A phenylalanine on a target helix marked the binding site, flanked by a lysine, a glutamate, a glutamine and a valine, with a pair of aspartates in a nearby loop. The target was the 4-methyl-5(B-hydroxyethyl)-thiazole monophosphate biosynthesis protein from Halobacillus, or possibly one domain of it. All structures and binding outcomes here were computed, and none came from an assay.

Target sequence: MPIGVVLYPGFSEYEITVALSVFKQAEQKVTYIGLDEERVTGESGLECVVNETVEKVSPGGYDCILLPGVDDFKHLVDHVTLINFIQKTSEEDVLIGAISSAPYFLAMSGVLNHQSYTTGLTKEQRVFLNVFNENTYMDETVVVSKSLITAKGSAFVEFGLRLGRTLGLDFDPSWYSQLEA

Starting binder, a 73-residue minibinder: MTEEELVERVERKAREWLEEQGLWDPDFVMEVKPYEEDGDYYFAVKFSKDEESLDALWLSFYLDPDDGDIRLR

Modelled complex:
Amino acid sequence: MPIGVVLYPGFSEYEITVALSVFKQAEQKVTYIGLDEERVTGESGLECVVNETVEKVSPGGYDCILLPGVDDFKHLVDHVTLINFIQKTSEEDVLIGAISSAPYFLAMSGVLNHQSYTTGLTKEQRVFLNVFNENTYMDETVVVSKSLITAKGSAFVEFGLRLGRTLGLDFDPSWYSQLEA
Amino acid sequence: MTEEELVERVERKAREWLEEQGLWDPDFVMEVKPYEEDGDYYFAVKFSKDEESLDALWLSFYLDPDDGDIRLR
């Protein structure tokens, strides 16, 4: 089944680049899923045309749902269709990958109540947002749980590699290694 | 000292630090929330264009138990 990559205005393009490269290397099909049938522009100005929308797809048709972060996600705070899609994805036990600020959407969907996670959001940000379960938070670069992989934004390489390994994909991780000086 | 008095001290310390860094903007909003971590008491600071923005400067201060001073974390 394909990987579903959810795109929304202002998404951080760099955070999913290694994951996308791993999927391409493994010949894994990817579907880009928007919140509506519009073009999506990332934080750095990449304009994307989405294949589907969250209201038109079933999470059960995907091996994984991937959620990039957004620096200023004010426009997504109360986004009912995104929250409902994540809730449905979790109820169907579909693997979720969420990086940087994207675990905020998991918190709003109740996904973080029973699973360990990390996030790129700082303690101060989590205090102000006031939706996170601090009892399940782990201060690690990447956290792998039963149906969830979460990461800090700076760990986007490790995040992509861990997604590939968890999905059992055939890829060469040395493409993303730094060489010794 | 009351929590309100501590928050006022944090606001002054945060402004001083922001001014020293060249980051103070009088049109920006400062918000302060106390929190605890590992038994220690801290104050989270959000300094942003408006209260709804999440593109902000985020700081943390703590009350030093040794001298009662408020220090940047």

The binder laid three strands against the target's Lys123, Glu124, Gln125, Val127 and Phe128, while one of its loops reached the target's Asp72 and Phe73. Each trial was built on and compared with the working design, the best one up to that point.

## Trial 1: position 58

The first swap put glutamine in place of Trp58, which packed from the binder's third strand against the target's Glu124, Gln125 and Phe128. Predicted affinity was far lower, and the starting design was retained. The variant could not be placed reliably on the target, suggesting that the interface depended on a broad ring here.

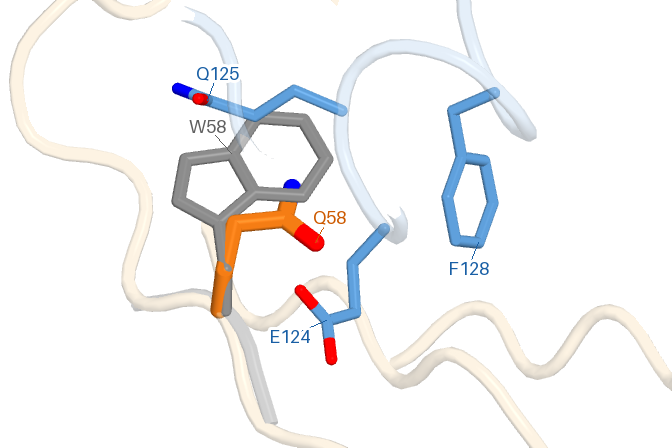
Glutamine in place of Trp58, overlaid on the earlier pose, with the old side chain gray, the new one orange and the target's Glu124, Gln125 and Phe128 blue. Only one of the repeated predictions is pictured each time, with dashes for its possible hydrogen bonds; the description keeps to bonds found in a majority of the models.

## Trial 2: positions 55 and 58

Lysine went in place of Asp55, a loop residue resting on the target's Asp72, and tyrosine in place of Trp58, which lay across Glu124, Gln125 and Phe128. The pair was predicted to be beneficial and entered the working design.

Tyr58 kept the tryptophan's partners, while Lys55 stayed against Asp72 and formed a salt bridge with the target's Asp71. The binder's Leu54 traded Asp72 for the target's Lys74, and its Lys33 lost a hydrogen bond to the Phe128 backbone. Replacing an acid beside the target's aspartates plausibly helped, but neither swap could be credited alone.

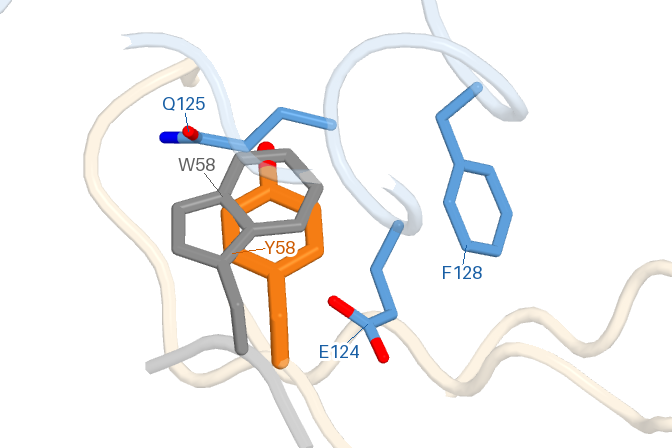
Tyrosine in place of Trp58, with the target's Glu124, Gln125 and Phe128.

## Trial 3: positions 31 and 54

This trial placed isoleucine in place of Glu31, a first-strand neighbor of the target's Phe128, and phenylalanine in place of Leu54, which touched the target's Phe73 and Lys74. The result was a poorer predicted binder and was set aside. Ile31 still met Phe128, and Phe54 reached further, adding the target's Val77 and Leu129. The wider nonpolar contact did not explain the decline.

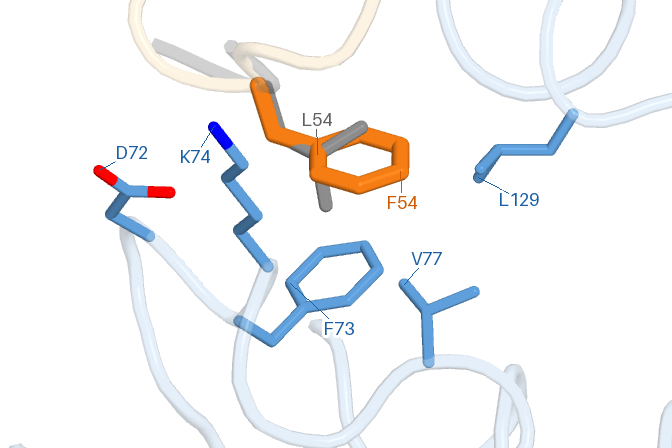
Phenylalanine in place of Leu54, with the target's Asp72, Phe73, Lys74, Val77 and Leu129.

## Trial 4: positions 55 and 59

Proline was tried in place of Lys55, which contacted the target's Asp71 and Asp72, along with arginine in place of Leu59, which only grazed Glu124. Predicted affinity fell, so neither was kept. Pro55 remained against Asp72 without the salt bridge, and Arg59 stayed peripheral. Lost charge pairing or a stiffer loop may have contributed, though the swaps were not separated.

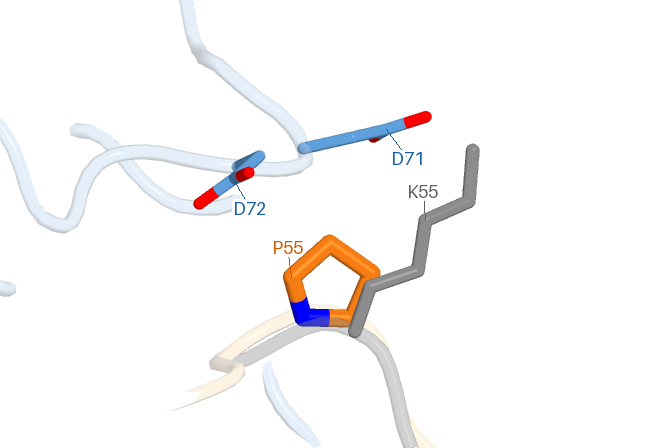
Proline in place of Lys55, with the target's Asp71 and Asp72.

## Trial 5: position 31

The sole swap was glutamine in place of Glu31, beside the target's Phe128. This variant was expected to be a stronger binder and became the working design. Gln31 packed on the same ring, so the contacts offered no explanation. A neutral amide may have been cheaper to shield from water than a carboxylate of similar shape.

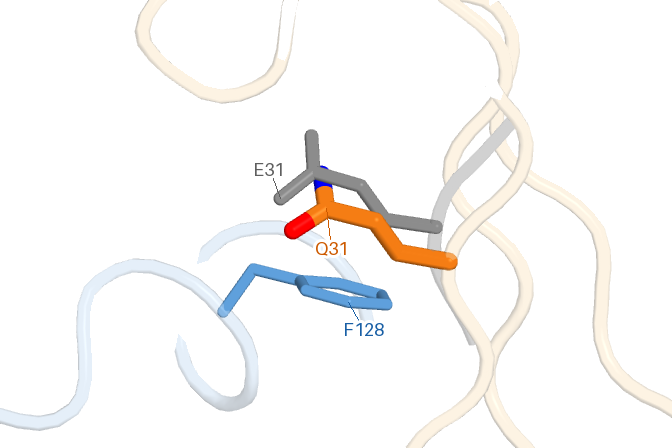
Glutamine in place of Glu31, with the target's Phe128.

## Trial 6: position 58

Phenylalanine in place of Tyr58 removed the hydroxyl from the ring lying against the target's Glu124, Gln125 and Phe128. The swap was predicted to be deleterious and was dropped. Phe58 kept those partners and the binder's Lys33 regained its bond to the Phe128 backbone, but its Leu54 lost the target's Lys74. A ring bearing a polar group perhaps suited this partly polar patch better.

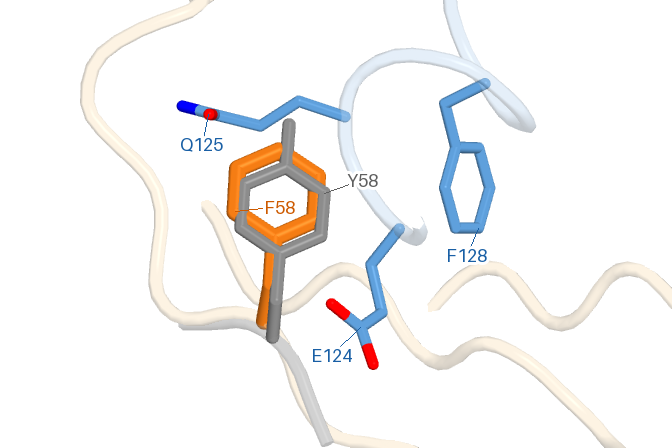
Phenylalanine in place of Tyr58, with the target's Glu124, Gln125 and Phe128.

## Trial 7: positions 35 and 37

The first strand received phenylalanine in place of Tyr35, which packed against the target's Lys123 and Val127, and aspartate in place of Glu37, which brushed Lys123. By the model, this variant was less likely to bind, and it was discarded. Phe35 held the same contacts, while Asp37 had no lasting one. Either the missing hydroxyl or the shorter acid could have been responsible.

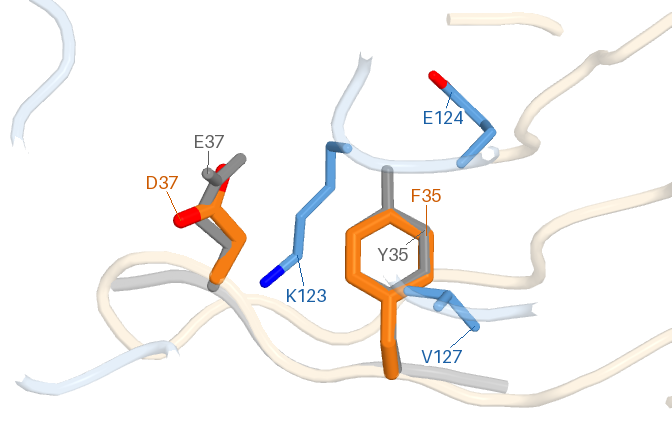
Phenylalanine in place of Tyr35 and aspartate in place of Glu37, with the target's Lys123, Glu124 and Val127.

## Trial 8: position 35

Valine went in place of Tyr35, the ring spanning the target's Lys123 and Val127. Predicted affinity was much lower, and the tyrosine stayed.

Val35 reached only Val127. The binder's Ala44 lost Glu124 and Val127, and its Lys55 lost Asp72. Its Lys33 gained a hydrogen bond to the Val127 backbone, and its Glu37 paired with Lys123 but came close to the like charge of the target's Glu134. The tyrosine had probably helped to seat the whole sheet.

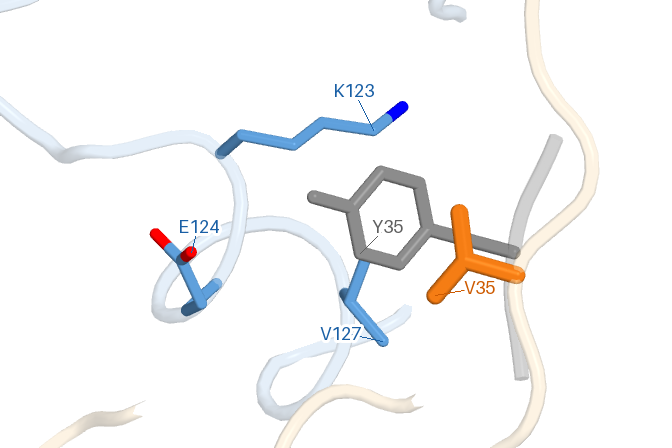
Valine in place of Tyr35, with the target's Lys123, Glu124 and Val127.

## Trial 9: positions 54 and 55

The loop took phenylalanine in place of Leu54, next to the target's Phe73 and Lys74, and glutamine in place of Lys55, then resting on Asp72. A weaker binder was expected, and the pair was not adopted. Phe54 again added the target's Val77 and Leu129, while Gln55 only skimmed Asp71 and Asp72. Both Phe54 variants had fared worse, hinting that bulk was unhelpful here, although each carried another swap.

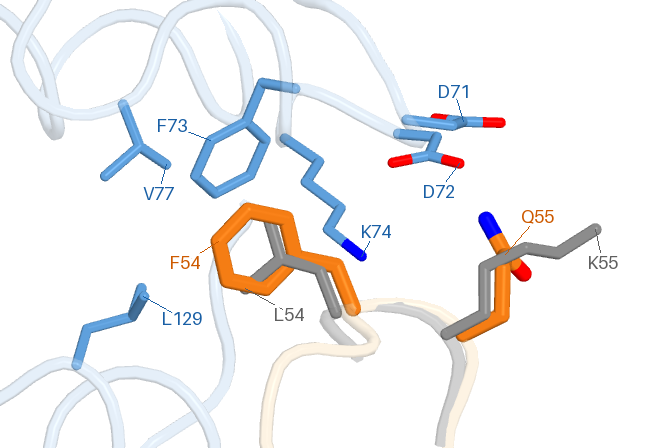
Phenylalanine in place of Leu54 and glutamine in place of Lys55, with the target's Asp71, Asp72, Phe73, Lys74, Val77 and Leu129.

## Trial 10: positions 37 and 59

Lysine was introduced in place of Glu37 and methionine in place of Leu59, residues in faint contact with the target's Lys123 and Glu124, respectively. The combination was a poorer predicted binder and was rejected. Lys37 had no stable partner, Met59 remained marginal, and the binder's Lys55 lost Asp72. As in trial 7, giving up a long acid near Lys123 may have mattered.

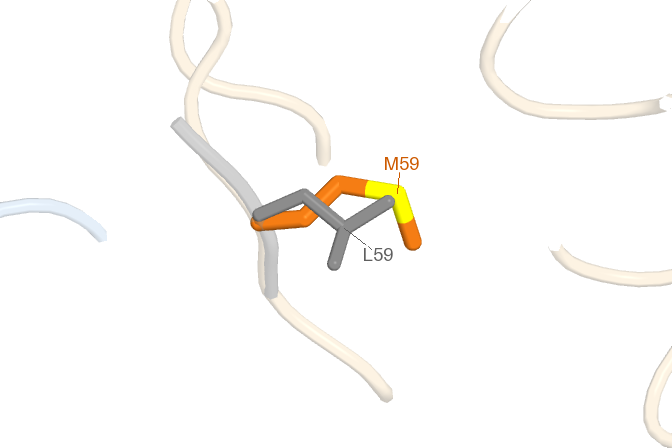
Methionine in place of Leu59, with no target residue near enough to draw.

## Trial 11: positions 9 and 62

This trial used lysine in place of Arg9, in the binder's first helix, and glutamine in place of Tyr62, on its third strand. Neither original had steady contact with the target. The swaps were predicted to be neutral and were not kept. The new side chains also stayed clear of the target, which probably explained the tolerance.

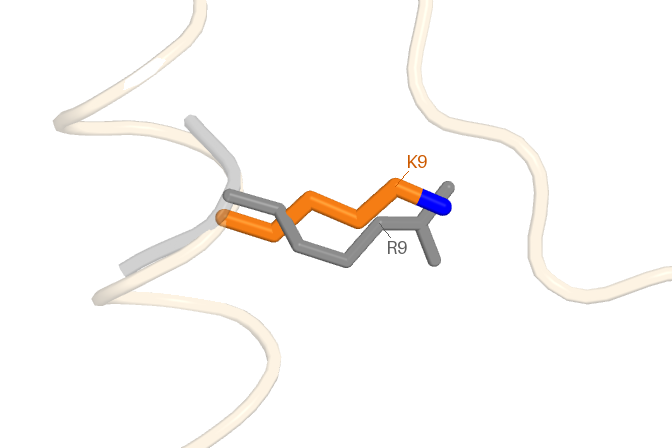
Lysine in place of Arg9, with no target residue within drawing range.

## Trial 12: position 44

Tyrosine went in place of Ala44, a second-strand residue tucked against the target's Glu124, Val127 and Phe128. The variant was far less likely to bind, by the model, so alanine remained.

Tyr44 added the target's Lys123 to those partners, and the binder's Lys33 and Glu37 gained polar contacts, but its Ser60 lost a hydrogen bond to Glu124. The ring was probably too large for this central position and disturbed the fit against the helix.

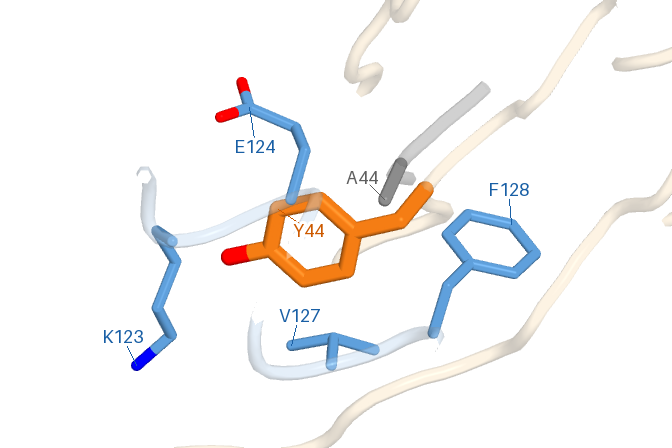
Tyrosine in place of Ala44, with the target's Lys123, Glu124, Val127 and Phe128.

## Trial 13: positions 36 and 58

The swaps were methionine in place of Glu36, which brushed the target's Lys123, and histidine in place of Tyr58, which covered Glu124, Gln125 and Phe128. Predicted affinity dropped sharply, and both were discarded. Met36 made no steady contact, and His58 kept Glu124 and Gln125 but lost Phe128. The smaller ring was a likely cause, consistent with trial 1, though it was not tested alone.

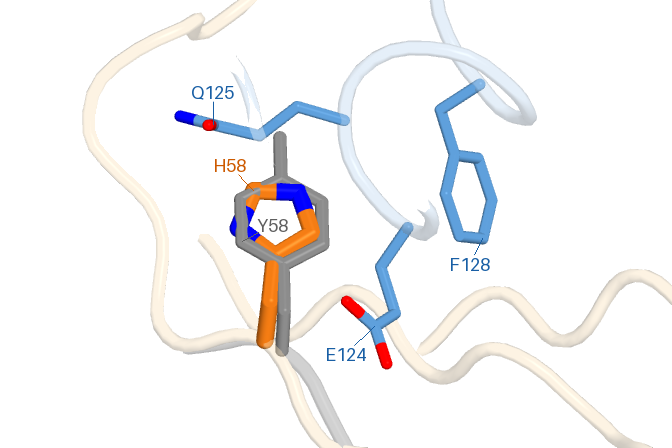
Histidine in place of Tyr58, with the target's Glu124, Gln125 and Phe128.

## Trial 14: positions 33 and 46

Arginine was put in place of Lys33, which lay against the target's Val127 and Phe128, and in place of Lys46, which also touched Phe128. This was expected to be a much weaker binder, and the lysines stayed. Both arginines kept the packing, and Arg33 hydrogen-bonded to the Phe128 backbone, so the contacts did not account for the loss. One or both bulkier tips may have crowded the ring.

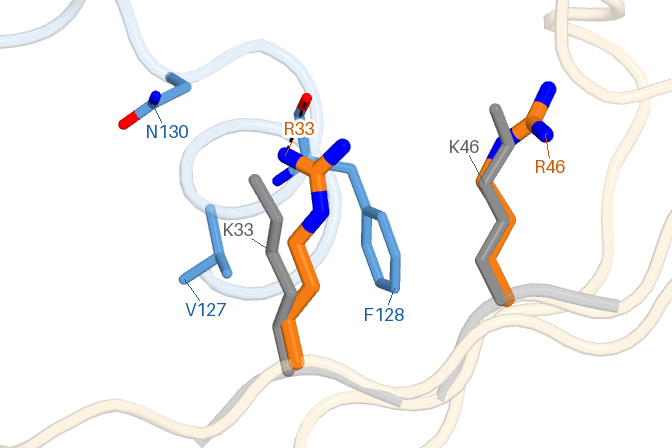
Arginine in place of Lys33 and Lys46, with the target's Val127, Phe128 and Asn130.

## Trial 15: positions 54 and 55

Threonine went in place of Leu54, which packed on the target's Phe73 and Lys74, and leucine in place of Lys55, which rested on Asp72. Predicted affinity was higher, and both swaps joined the working design.

Thr54 stayed against Phe73 and hydrogen-bonded to the target backbone at Asp71, Phe73 and Lys74. Leu55 packed on Asp71 and Asp72, and the binder's Glu52 gained contact with Lys74. A short hydroxyl side chain probably satisfied exposed backbone groups as leucine and phenylalanine could not, though this trial did not separate the swaps.

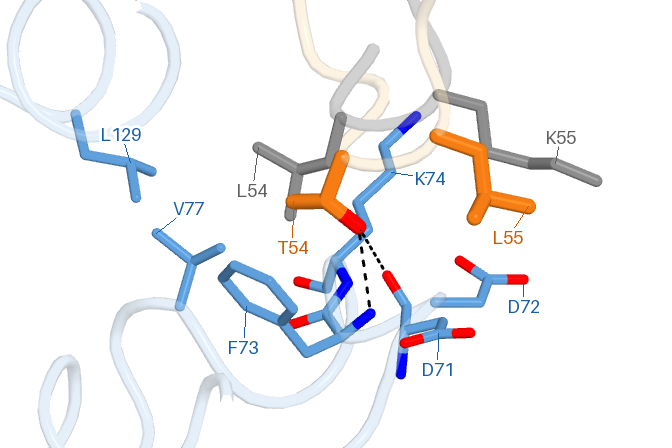
Threonine in place of Leu54 and leucine in place of Lys55, with the target's Asp71, Asp72, Phe73, Lys74, Val77 and Leu129.

## Trial 16: position 59

Phenylalanine was tried in place of Leu59, which grazed the target's Glu124. Predicted affinity was essentially unchanged, and leucine was retained. Phe59 made equally faint contact, suggesting that the added bulk lay outside the interface.

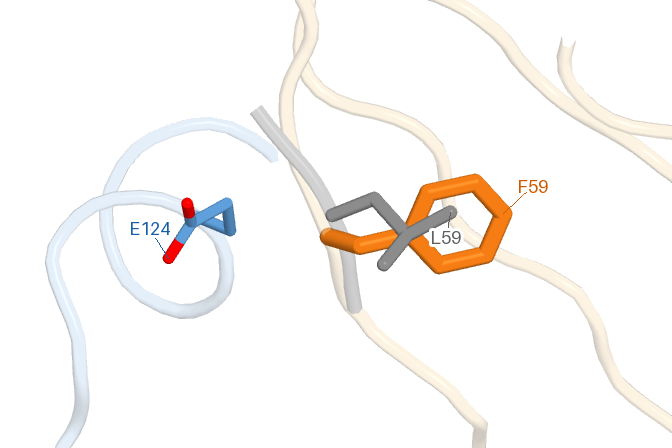
Phenylalanine in place of Leu59, with the target's Glu124.

## Trial 17: positions 24 and 73

The binder received tyrosine in place of Trp24 and glutamine in place of Arg73, both loop residues without steady target contact. It was an equally good predicted binder, and the working design stood. Neither replacement engaged the target, the likely reason that little changed.

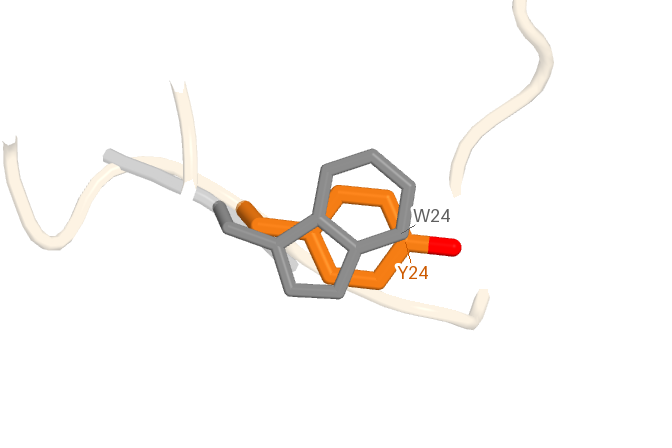
Tyrosine in place of Trp24, with no target residue close enough to show.

## Trial 18: positions 24 and 55

Tyrosine in place of Trp24, away from the interface, was paired with lysine in place of Leu55, which packed on the target's Asp71 and Asp72. The pair was predicted to be neutral and was not carried forward. Tyr24 remained out of contact, Lys55 only brushed the aspartates, and the binder's Thr54 added packing on the target's Lys74. Since lysine could return at no evident cost, Thr54 was probably the main source of the gain in trial 15.

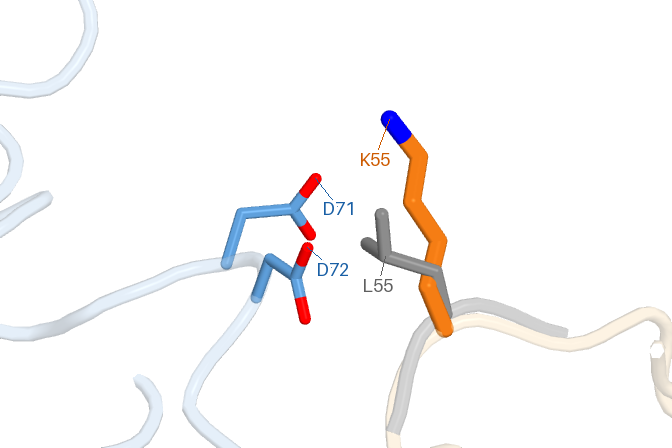
Lysine in place of Leu55, with the target's Asp71 and Asp72.

## The final design and the target's preferences

The best design overall came from trial 15 and differed from the start at Gln31, Thr54, Leu55 and Tyr58. Its predicted affinity was far higher than that of the starting binder. Its confidently modelled interface also included a salt bridge from the binder's Asp50 to the target's Lys74.

Final sequence: MTEEELVERVERKAREWLEEQGLWDPDFVMQVKPYEEDGDYYFAVKFSKDEESTLALYLSFYLDPDDGDIRLR

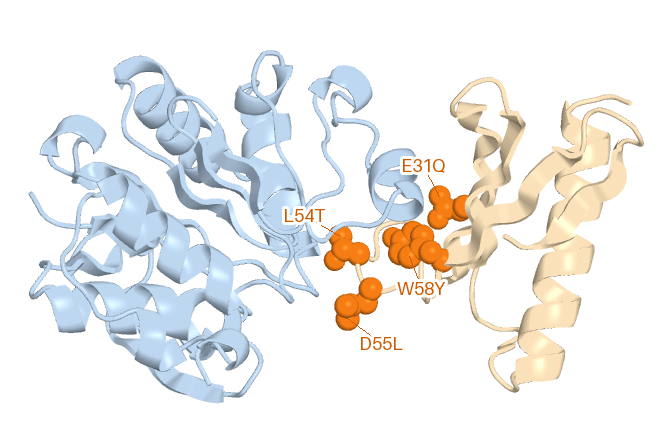
The final complex, with the target pale blue, the binder pale orange and the side chains that differ from the start as orange spheres.

The predictions favored a close fit around the target's Phe128 and its helix. On the binder, this meant a large ring with a polar group at 58, tyrosine at 35, a small side chain at 44 and glutamine over glutamate at 31. Lysines at 33 and 46 completed the packing, and Ser60 hydrogen-bonded to the target's Glu124. Against the target loop around Asp71, the predictions favored threonine at binder position 54 to engage the backbone, with either leucine or lysine at 55.

The swaps to avoid, by the model, were glutamine or phenylalanine at 58, valine at 35, tyrosine at 44 and arginine at both 33 and 46. Histidine at 58, phenylalanine at 54 and replacements of Glu37 were also suspect, though tested only alongside other swaps. Added contacts did not reliably raise predicted affinity, and swaps away from the interface left it about the same.